Redesigning a nanobody against a Bacillota acyltransferase

Our target is an acyltransferase from Bacillota: MLYRNTGLYLDSNQAVIEIGDHTFLNRRSEILCKQNVRIGSHCAISWDVTITDTDYHELEGTETTSPVVIGDHVWIGCRATILKGVTIGPGAVVAAGAVVSKDVPARTLVAGVPAKPIRDNVIWSL

Our starting binder is this nanobody, numbered sequentially along its chain: QVQLQESGGGLVQAGGSLRLSCAASGSLANATRAGWYRQAPGKQREFVAISYGEGTSYAGSVKGRFTISRDNAKNTVYLQMNSLEPEDTAVYYCNVRIDSVDYWGQGTQVTVSA

Computed backbone of the complex, before any changes:
Amino acid sequence: MLYRNTGLYLDSNQAVIEIGDHTFLNRRSEILCKQNVRIGSHCAISWDVTITDTDYHELEGTETTSPVVIGDHVWIGCRATILKGVTIGPGAVVAAGAVVSKDVPARTLVAGVPAKPIRDNVIWSL
Amino acid sequence: QVQLQESGGGLVQAGGSLRLSCAASGSLANATRAGWYRQAPGKQREFVAISYGEGTSYAGSVKGRFTISRDNAKNTVYLQMNSLEPEDTAVYYCNVRIDSVDYWGQGTQVTVSA
Repeated sequence: MLYRNTGLYLDSNQAVIEIGDHTFLNRRSEILCKQNVRIGSHCAISWDVTITDTDYHELEGTETTSPVVIGDHVWIGCRATILKGVTIGPGAVVAAGAVVSKDVPARTLVAGVPAKPIRDNVIWSL
Repeated sequence: QVQLQESGGGLVQAGGSLRLSCAASGSLANATRAGWYRQAPGKQREFVAISYGEGTSYAGSVKGRFTISRDNAKNTVYLQMNSLEPEDTAVYYCNVRIDSVDYWGQGTQVTVSA
């Protein structure tokens, strides 16, 4: 389910966005996709979230664009940012306002800018 | 430290098939994702396929023709490439991510003639 003013931006002919069943993106959240963004099933993407698989501009020594993968049953708090190449394991929780630049293990709570693990073995529900 | 070795590249006629292999020097059991990328002359490296957990994802240009798989017992990642087109000509690189560190192979050349 896509709530009001959500944006799915396909910035190339080959861009692919995949969103699993029972996942929602809340108000004003956006996906900026140049290659590939996949979000699993039963995810809660809160409002004003940004998910991007690209930096759009080159930084020497890094990949500019790399797929983003979000597993099943992930909760992404409002105003969080998910950056290129990040894999978020199933059952993970991204705290509100976090900037995720590295992988998040399954069932792990991350928070902050840049996001860091806070707690393992978390359980969350709608 | 993990080392990756690609093999299986070569010259093939359009419509043909190739299977690329990527052997890892260590265990892939803790790899959070494995993938294939390619770089054609004069172009940036582009995403081809990734495997993560039980899921897979593909670039739009190869979906339906290419299949990524992996065999953790053999520490090997595969790319089955069917219905090859001249536009698939590139150096193909294997990528594996373990503990947030990306490891890359040296690449294997795939050339598809008309």

Every structure and every change in binding here is a computed prediction, unconfirmed by measurement.

We begin with four replacements in the binder: Thr32 to Lys, Arg33 to Leu, Ser57 to Gln and Tyr58 to Gln. Thr32 grazes target Asp103, while Arg33 hydrogen-bonds to target Ser66, Thr87 and the backbone of Pro67 and Gly85. Ser57 hydrogen-bonds to target Glu18 and Asn36, and the Tyr58 backbone to Asn36. This variant is predicted to bind far worse. No reliable bound arrangement emerges, perhaps because so much hydrogen bonding is disturbed, and we keep the starting design.

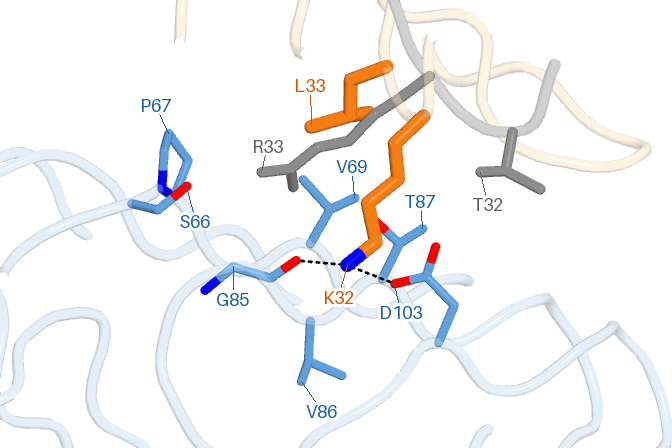
Arg33 to Leu and Thr32 to Lys near target Ser66, Thr87 and Asp103, with old side chains gray, new ones orange and target residues blue. In every panel, a dashed line is a polar contact in that particular model; a bond that most other predictions lack is treated as absent in the text.

Now take Thr32 to Leu, Glu54 to Asp, Ser57 to Met and Ser100 to Trp. Thr32 and Ser100 only brush target Asp103, Glu54 has no lasting contact, and Ser57 bonds to target Glu18 and Asn36. Following these replacements, the target is expected to be bound better, and all four carry forward. The binder shifts, resting Leu32 against target Asp103 and Pro105, and Met57 against target Asn36 and Pro67. Trp100, in CDR3, covers target Asp103, Val104, Pro105, Val110 and Pro117, while Asp54 stays free. Burying that largely nonpolar patch plausibly helps, though no single replacement can take the credit.

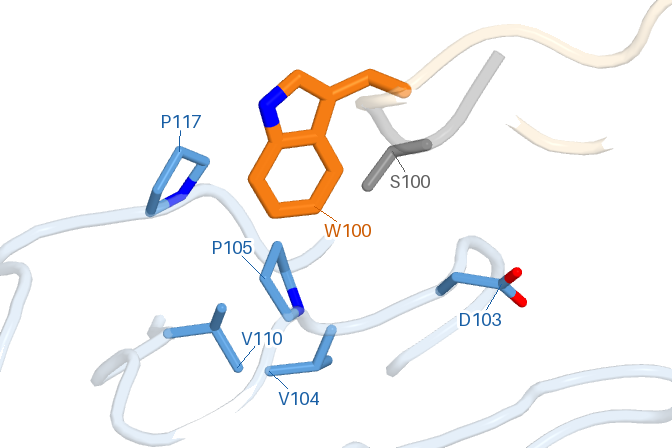
Ser100 to Trp among target Pro105, Val110 and Pro117, with the old binder laid onto the new pose.

Next comes Asp99 to Asn, at a CDR3 position without lasting target contact. With this replacement, the binder's predicted hold stays about the same. Asn99 finds no partner either, which probably explains why, and we keep Asp99.

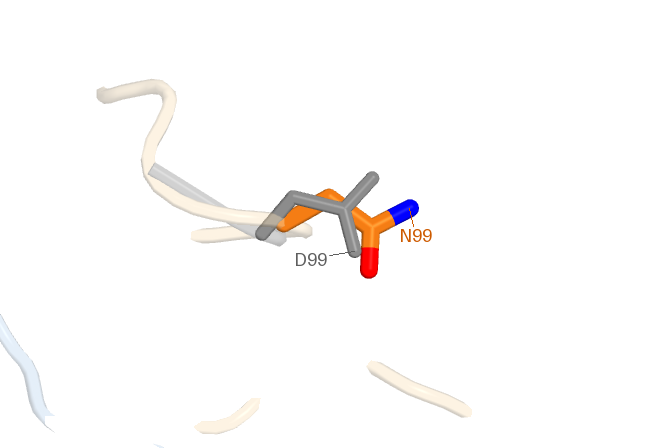
Asp99 to Asn, with no target residue close enough to draw.

Consider Tyr52 to Leu, in CDR2. The tyrosine hydrogen-bonds to target Arg38 and lies against both Arg38 and Val69. The leucine variant is predicted to bind worse. Leu52 keeps only Val69, and binder Ile50 leaves target Pro67, although the backbone of binder Thr56 gains a hydrogen bond to Arg38. Leucine apparently cannot stand in for a flat ring and hydroxyl beside an arginine.

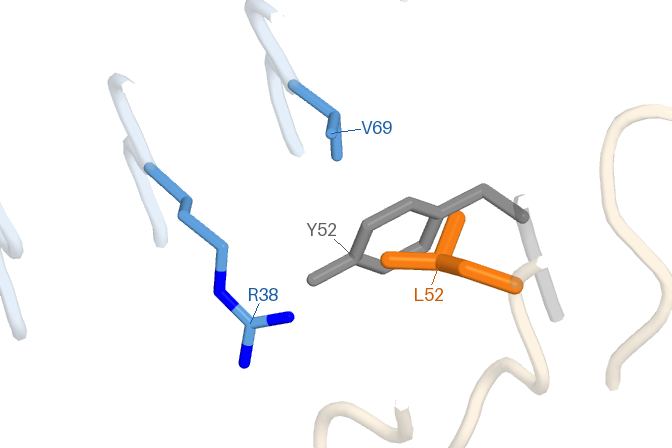
Tyr52 to Leu beside target Arg38 and Val69.

What about Tyr52 to Arg, replacing that same ring against target Arg38 and Val69? Following this change, the target is expected to be bound far worse than by the best design so far. No dependable complex is found. A positive charge beside Arg38 may add repulsion to the loss of the ring.

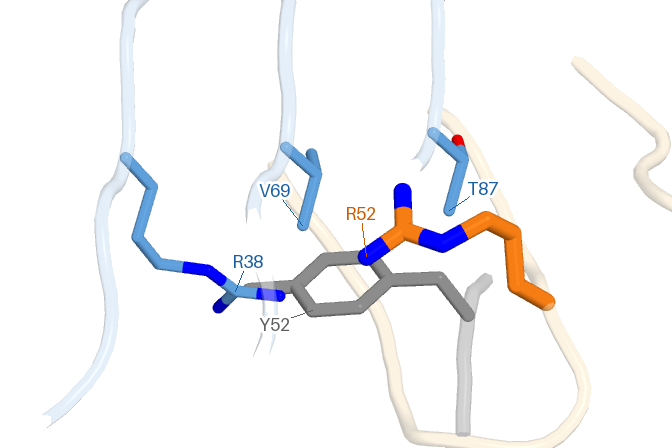
Tyr52 to Arg near target Arg38, Val69 and Thr87.

Now we combine Leu32 to Phe, Arg33 to Ser, Ile50 to Phe and Arg97 to Gly. Leu32 touches target Asp103 and Pro105, Arg33 makes its hydrogen bonds, and Ile50 touches target Pro67. Arg97 forms a salt bridge with target Asp103 and bonds to the Gly85 backbone. With these present, the modelled hold loosens greatly. The binder's placement becomes uncertain, possibly because serine and glycine cannot reach the arginines' partners.

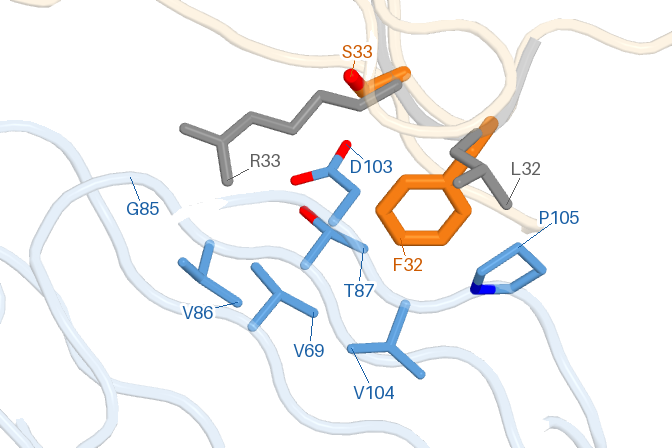
Leu32 to Phe and Arg33 to Ser, overlaid on the earlier pose, near target Thr87, Asp103 and Pro105.

We return to the tyrosine lying on target Arg38 and Val69, with Tyr52 to Asp. This variant is predicted to bind far worse, with no trustworthy pose. You might expect a salt bridge to Arg38, but both charges fare badly here, suggesting that the ring's packing matters more.

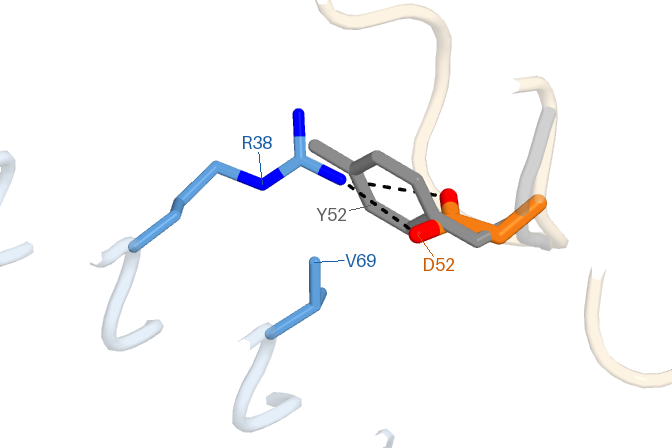
Tyr52 to Asp beside target Arg38 and Val69.

Take Met57 to Gln with Trp100 to Val. Met57 lies against target Asn36 and Pro67, and Trp100 covers the patch around target Pro105. After these replacements, predicted binding is far weaker. The new contacts cannot be assigned, but glutamine is more polar and valine much smaller, so either could cost nonpolar packing.

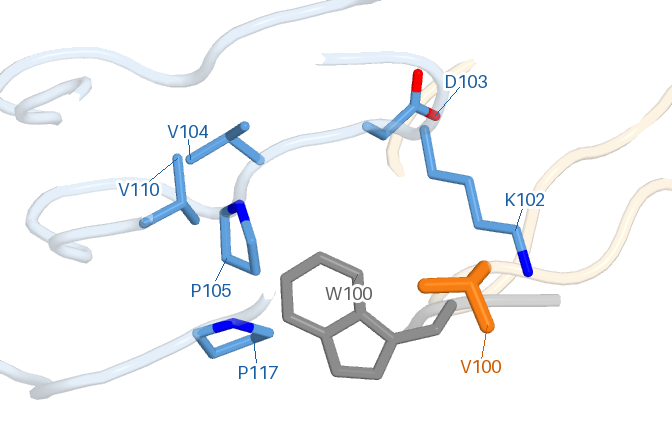
Trp100 to Val near target Pro105, Val110 and Pro117.

Next are Arg33 to Tyr, Tyr52 to Gln, Met57 to Asp and Arg97 to Trp. Their target partners include Thr87, Arg38, Pro67 and Asp103, respectively. With all four present, the hold is predicted to loosen sharply, and no clear arrangement emerges. Rigid aromatic rings probably imitate arginine poorly, though the CDR2 changes could be equally responsible.

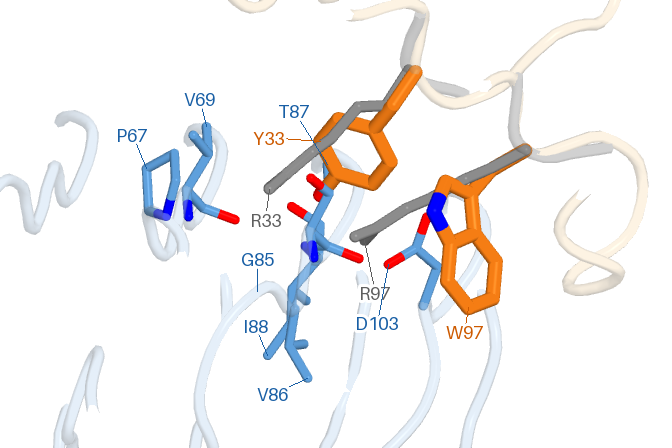
Arg33 to Tyr and Arg97 to Trp, overlaid on the earlier pose, near target Gly85, Thr87 and Asp103.

Another combination is Arg33 to His, Met57 to Tyr, Tyr58 to Gln and Arg97 to Ser. Both arginines bond to the backbone of target Gly85, Met57 rests on target Asn36 and Pro67, and Tyr58 now only grazes Asn36. This variant binds far worse in the prediction. Its contacts are unresolved, but histidine and serine may be too short to replace the arginines.

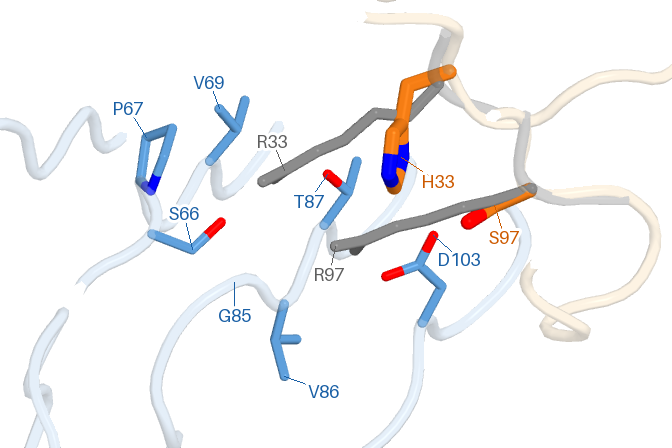
Arg33 to His and Arg97 to Ser, overlaid on the earlier pose, near target Ser66, Gly85 and Asp103.

Now try Leu32 to His, Ile50 to Val, Tyr52 to Ser and Arg97 to Tyr. Their target partners include Pro105, Pro67, Arg38 and Asp103, respectively. Following these changes, the target is expected to be bound worse than by the best design so far. His32 keeps the leucine's contacts and bonds to the backbone of target Thr87, and Tyr97 to that of target Asp103, but Val50 and Ser52 scarcely reach the target. Binder Arg33 trades its bonds to target Ser66, Pro67 and Gly85 for a salt bridge with Asp103. The gains seemingly fail to repay the lost packing and bonds.

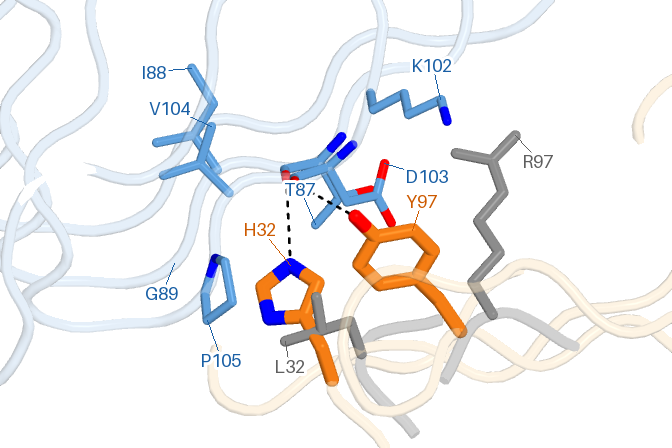
Leu32 to His and Arg97 to Tyr near target Thr87, Asp103 and Pro105.

Suppose we change just Arg33 to Tyr and Arg97 to Ser. These residues supply the hydrogen bonds around target Gly85 and the salt bridge to Asp103. With this pair, the computed hold weakens greatly, leaving no credible pose. At least one arginine therefore seems important, though we cannot say which.

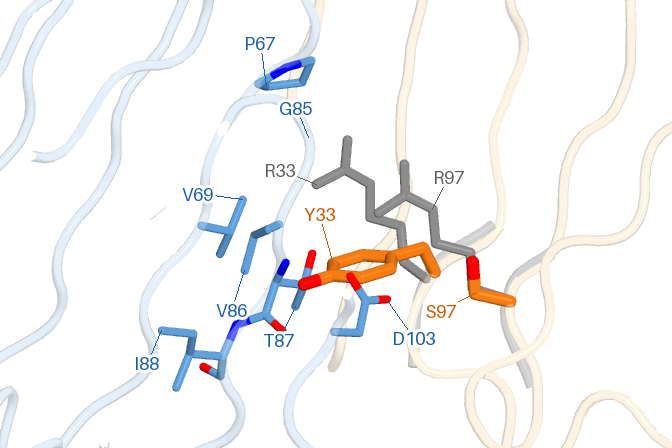
Arg33 to Tyr and Arg97 to Ser, overlaid on the earlier pose, near target Gly85, Thr87 and Asp103.

Then come Leu32 to Ile, Arg33 to Asn, Tyr52 to Arg and Tyr58 to His. The old residues meet target Pro105, Thr87, Arg38 and, faintly, Asn36, respectively. This variant is predicted to bind far worse and cannot be placed reliably. Arg52 alone is already very damaging, so we learn little about its companions.

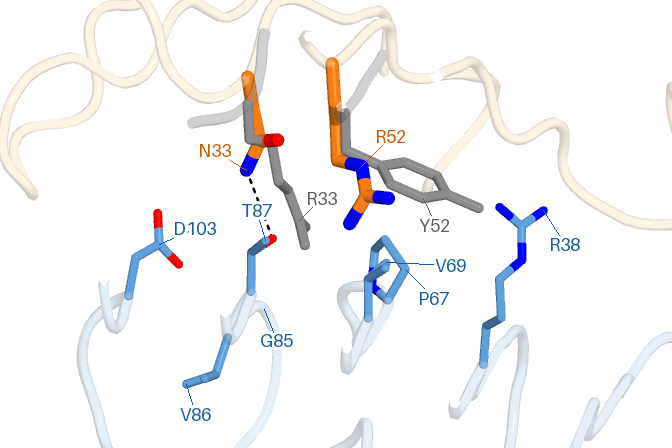
Arg33 to Asn and Tyr52 to Arg near target Arg38, Pro67 and Thr87.

Consider Val101 to Asp, in CDR3, where the valine has no persistent target contact. Following this replacement, the target is predicted to be bound better, and Asp101 joins the best design so far. It has no persistent partner either, so the contacts do not explain the gain.

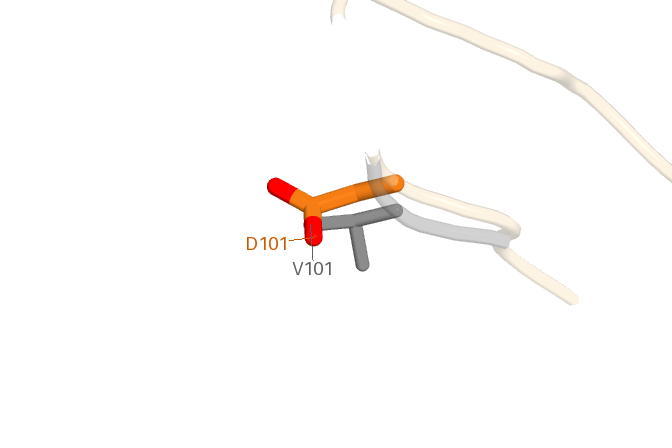
Val101 to Asp, with no target residue close enough to draw.

Next we pair Arg33 to Tyr with Met57 to Phe. Arg33 still bonds to target Ser66, Pro67, Gly85 and Thr87, and Met57 touches target Asn36 and Pro67. With both rings present, the hold is expected to loosen drastically. No convincing complex appears, perhaps because the arginine's bonds are lost, or because phenylalanine fits less easily than flexible methionine.

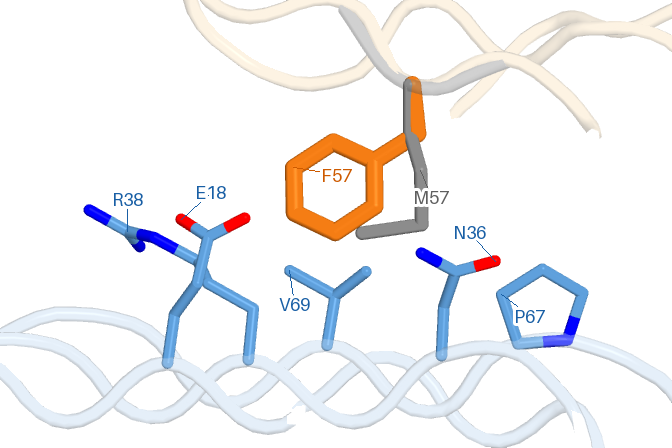
Met57 to Phe, overlaid on the earlier pose, near target Glu18, Asn36 and Pro67.

Now Ile50 to Leu changes a side chain resting on target Pro67. This variant is predicted to bind worse. Leu50 still touches Pro67, while binder Arg33 loses its bond to target Ser66 and settles against Thr87. The branching of the side chain may matter, but the contacts offer no clear explanation.

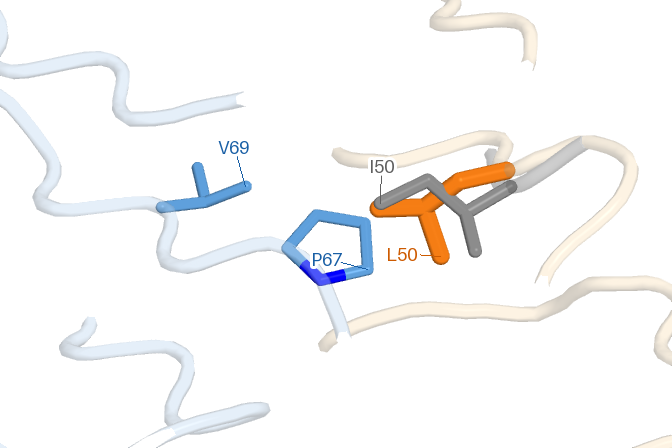
Ile50 to Leu beside target Pro67 and Val69.

Take Tyr58 to Phe with Asp102 to Asn. Tyr58 skims target Asn36, and Asp102 has no stable partner. After these replacements, the target is expected to be bound better, and both carry forward. Phe58 still only skims Asn36, and Asn102 remains free. Binder Gln44 gains a hydrogen bond to the backbone of target Thr64, while binder Arg33 leans on target Thr87 and loses its bonds to Ser66 and Gly85. These mixed changes leave the gain unexplained.

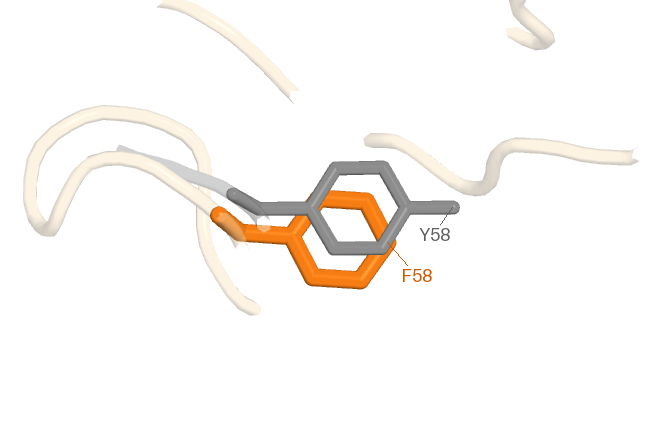
Tyr58 to Phe, with no target residue close enough to draw.

We revisit Asp99 to Asn, now that the aspartate lightly brushes target Asp103 and Pro105. With asparagine present, the predicted hold is about unchanged. The same faint contacts persist, suggesting that this charge matters little, and Asp99 stays.

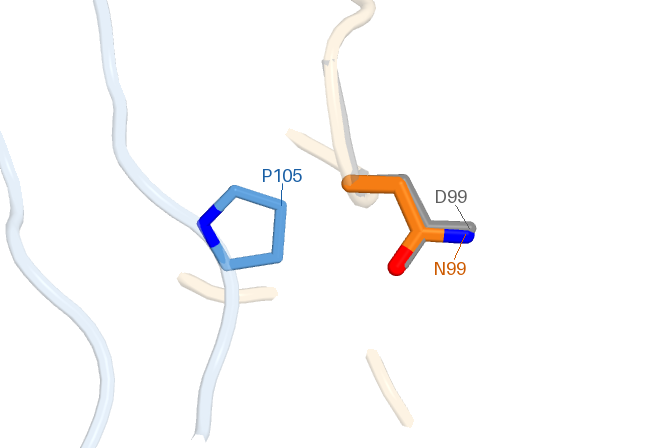
Asp99 to Asn near target Pro105.

The overall best design thus carries Leu32, Asp54, Met57, Phe58, Trp100, Asp101 and Asn102. It is predicted to bind far better than the start, and its interface is modelled with confidence.

Here is its sequence: QVQLQESGGGLVQAGGSLRLSCAASGSLANALRAGWYRQAPGKQREFVAISYGDGTMFAGSVKGRFTISRDNAKNTVYLQMNSLEPEDTAVYYCNVRIDWDNYWGQGTQVTVSA

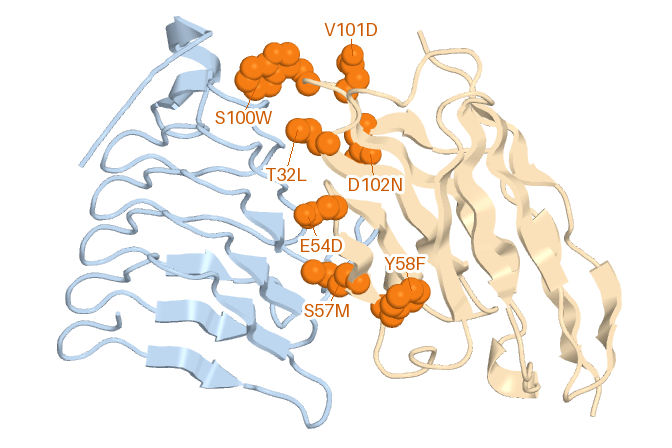
The whole final complex, with the target pale blue, the binder pale orange and side chains that differ from the start as orange spheres.

So what does this target want? The predictions favor long, positive hydrogen-bond donors at binder positions 33 and 97, with Arg33 reaching target Thr87 and the Pro67 backbone, and Arg97 reaching target Asp103 and the Gly85 backbone. They favor Tyr52 against target Arg38 and Val69, and isoleucine over leucine at binder position 50. As a group, they favor nonpolar side chains: Leu32 by target Pro105, Met57 by target Pro67, and a large Trp100 over target Pro105, Thr108, Val110 and Pro117. The binder's framework adds untested contacts, from Tyr37, Gln44, Arg45 and Phe47 to target Ser66, Thr64, Glu63 and Pro67, respectively.

The predictions argue against a smaller or charged residue at binder position 52, and against pairing Gln57 with Val100. Every variant lacking Arg33 fares far worse, although it is never replaced alone. With that core preserved, they also favor some changes at the margins, such as Asp101, whose benefit no direct contact reveals.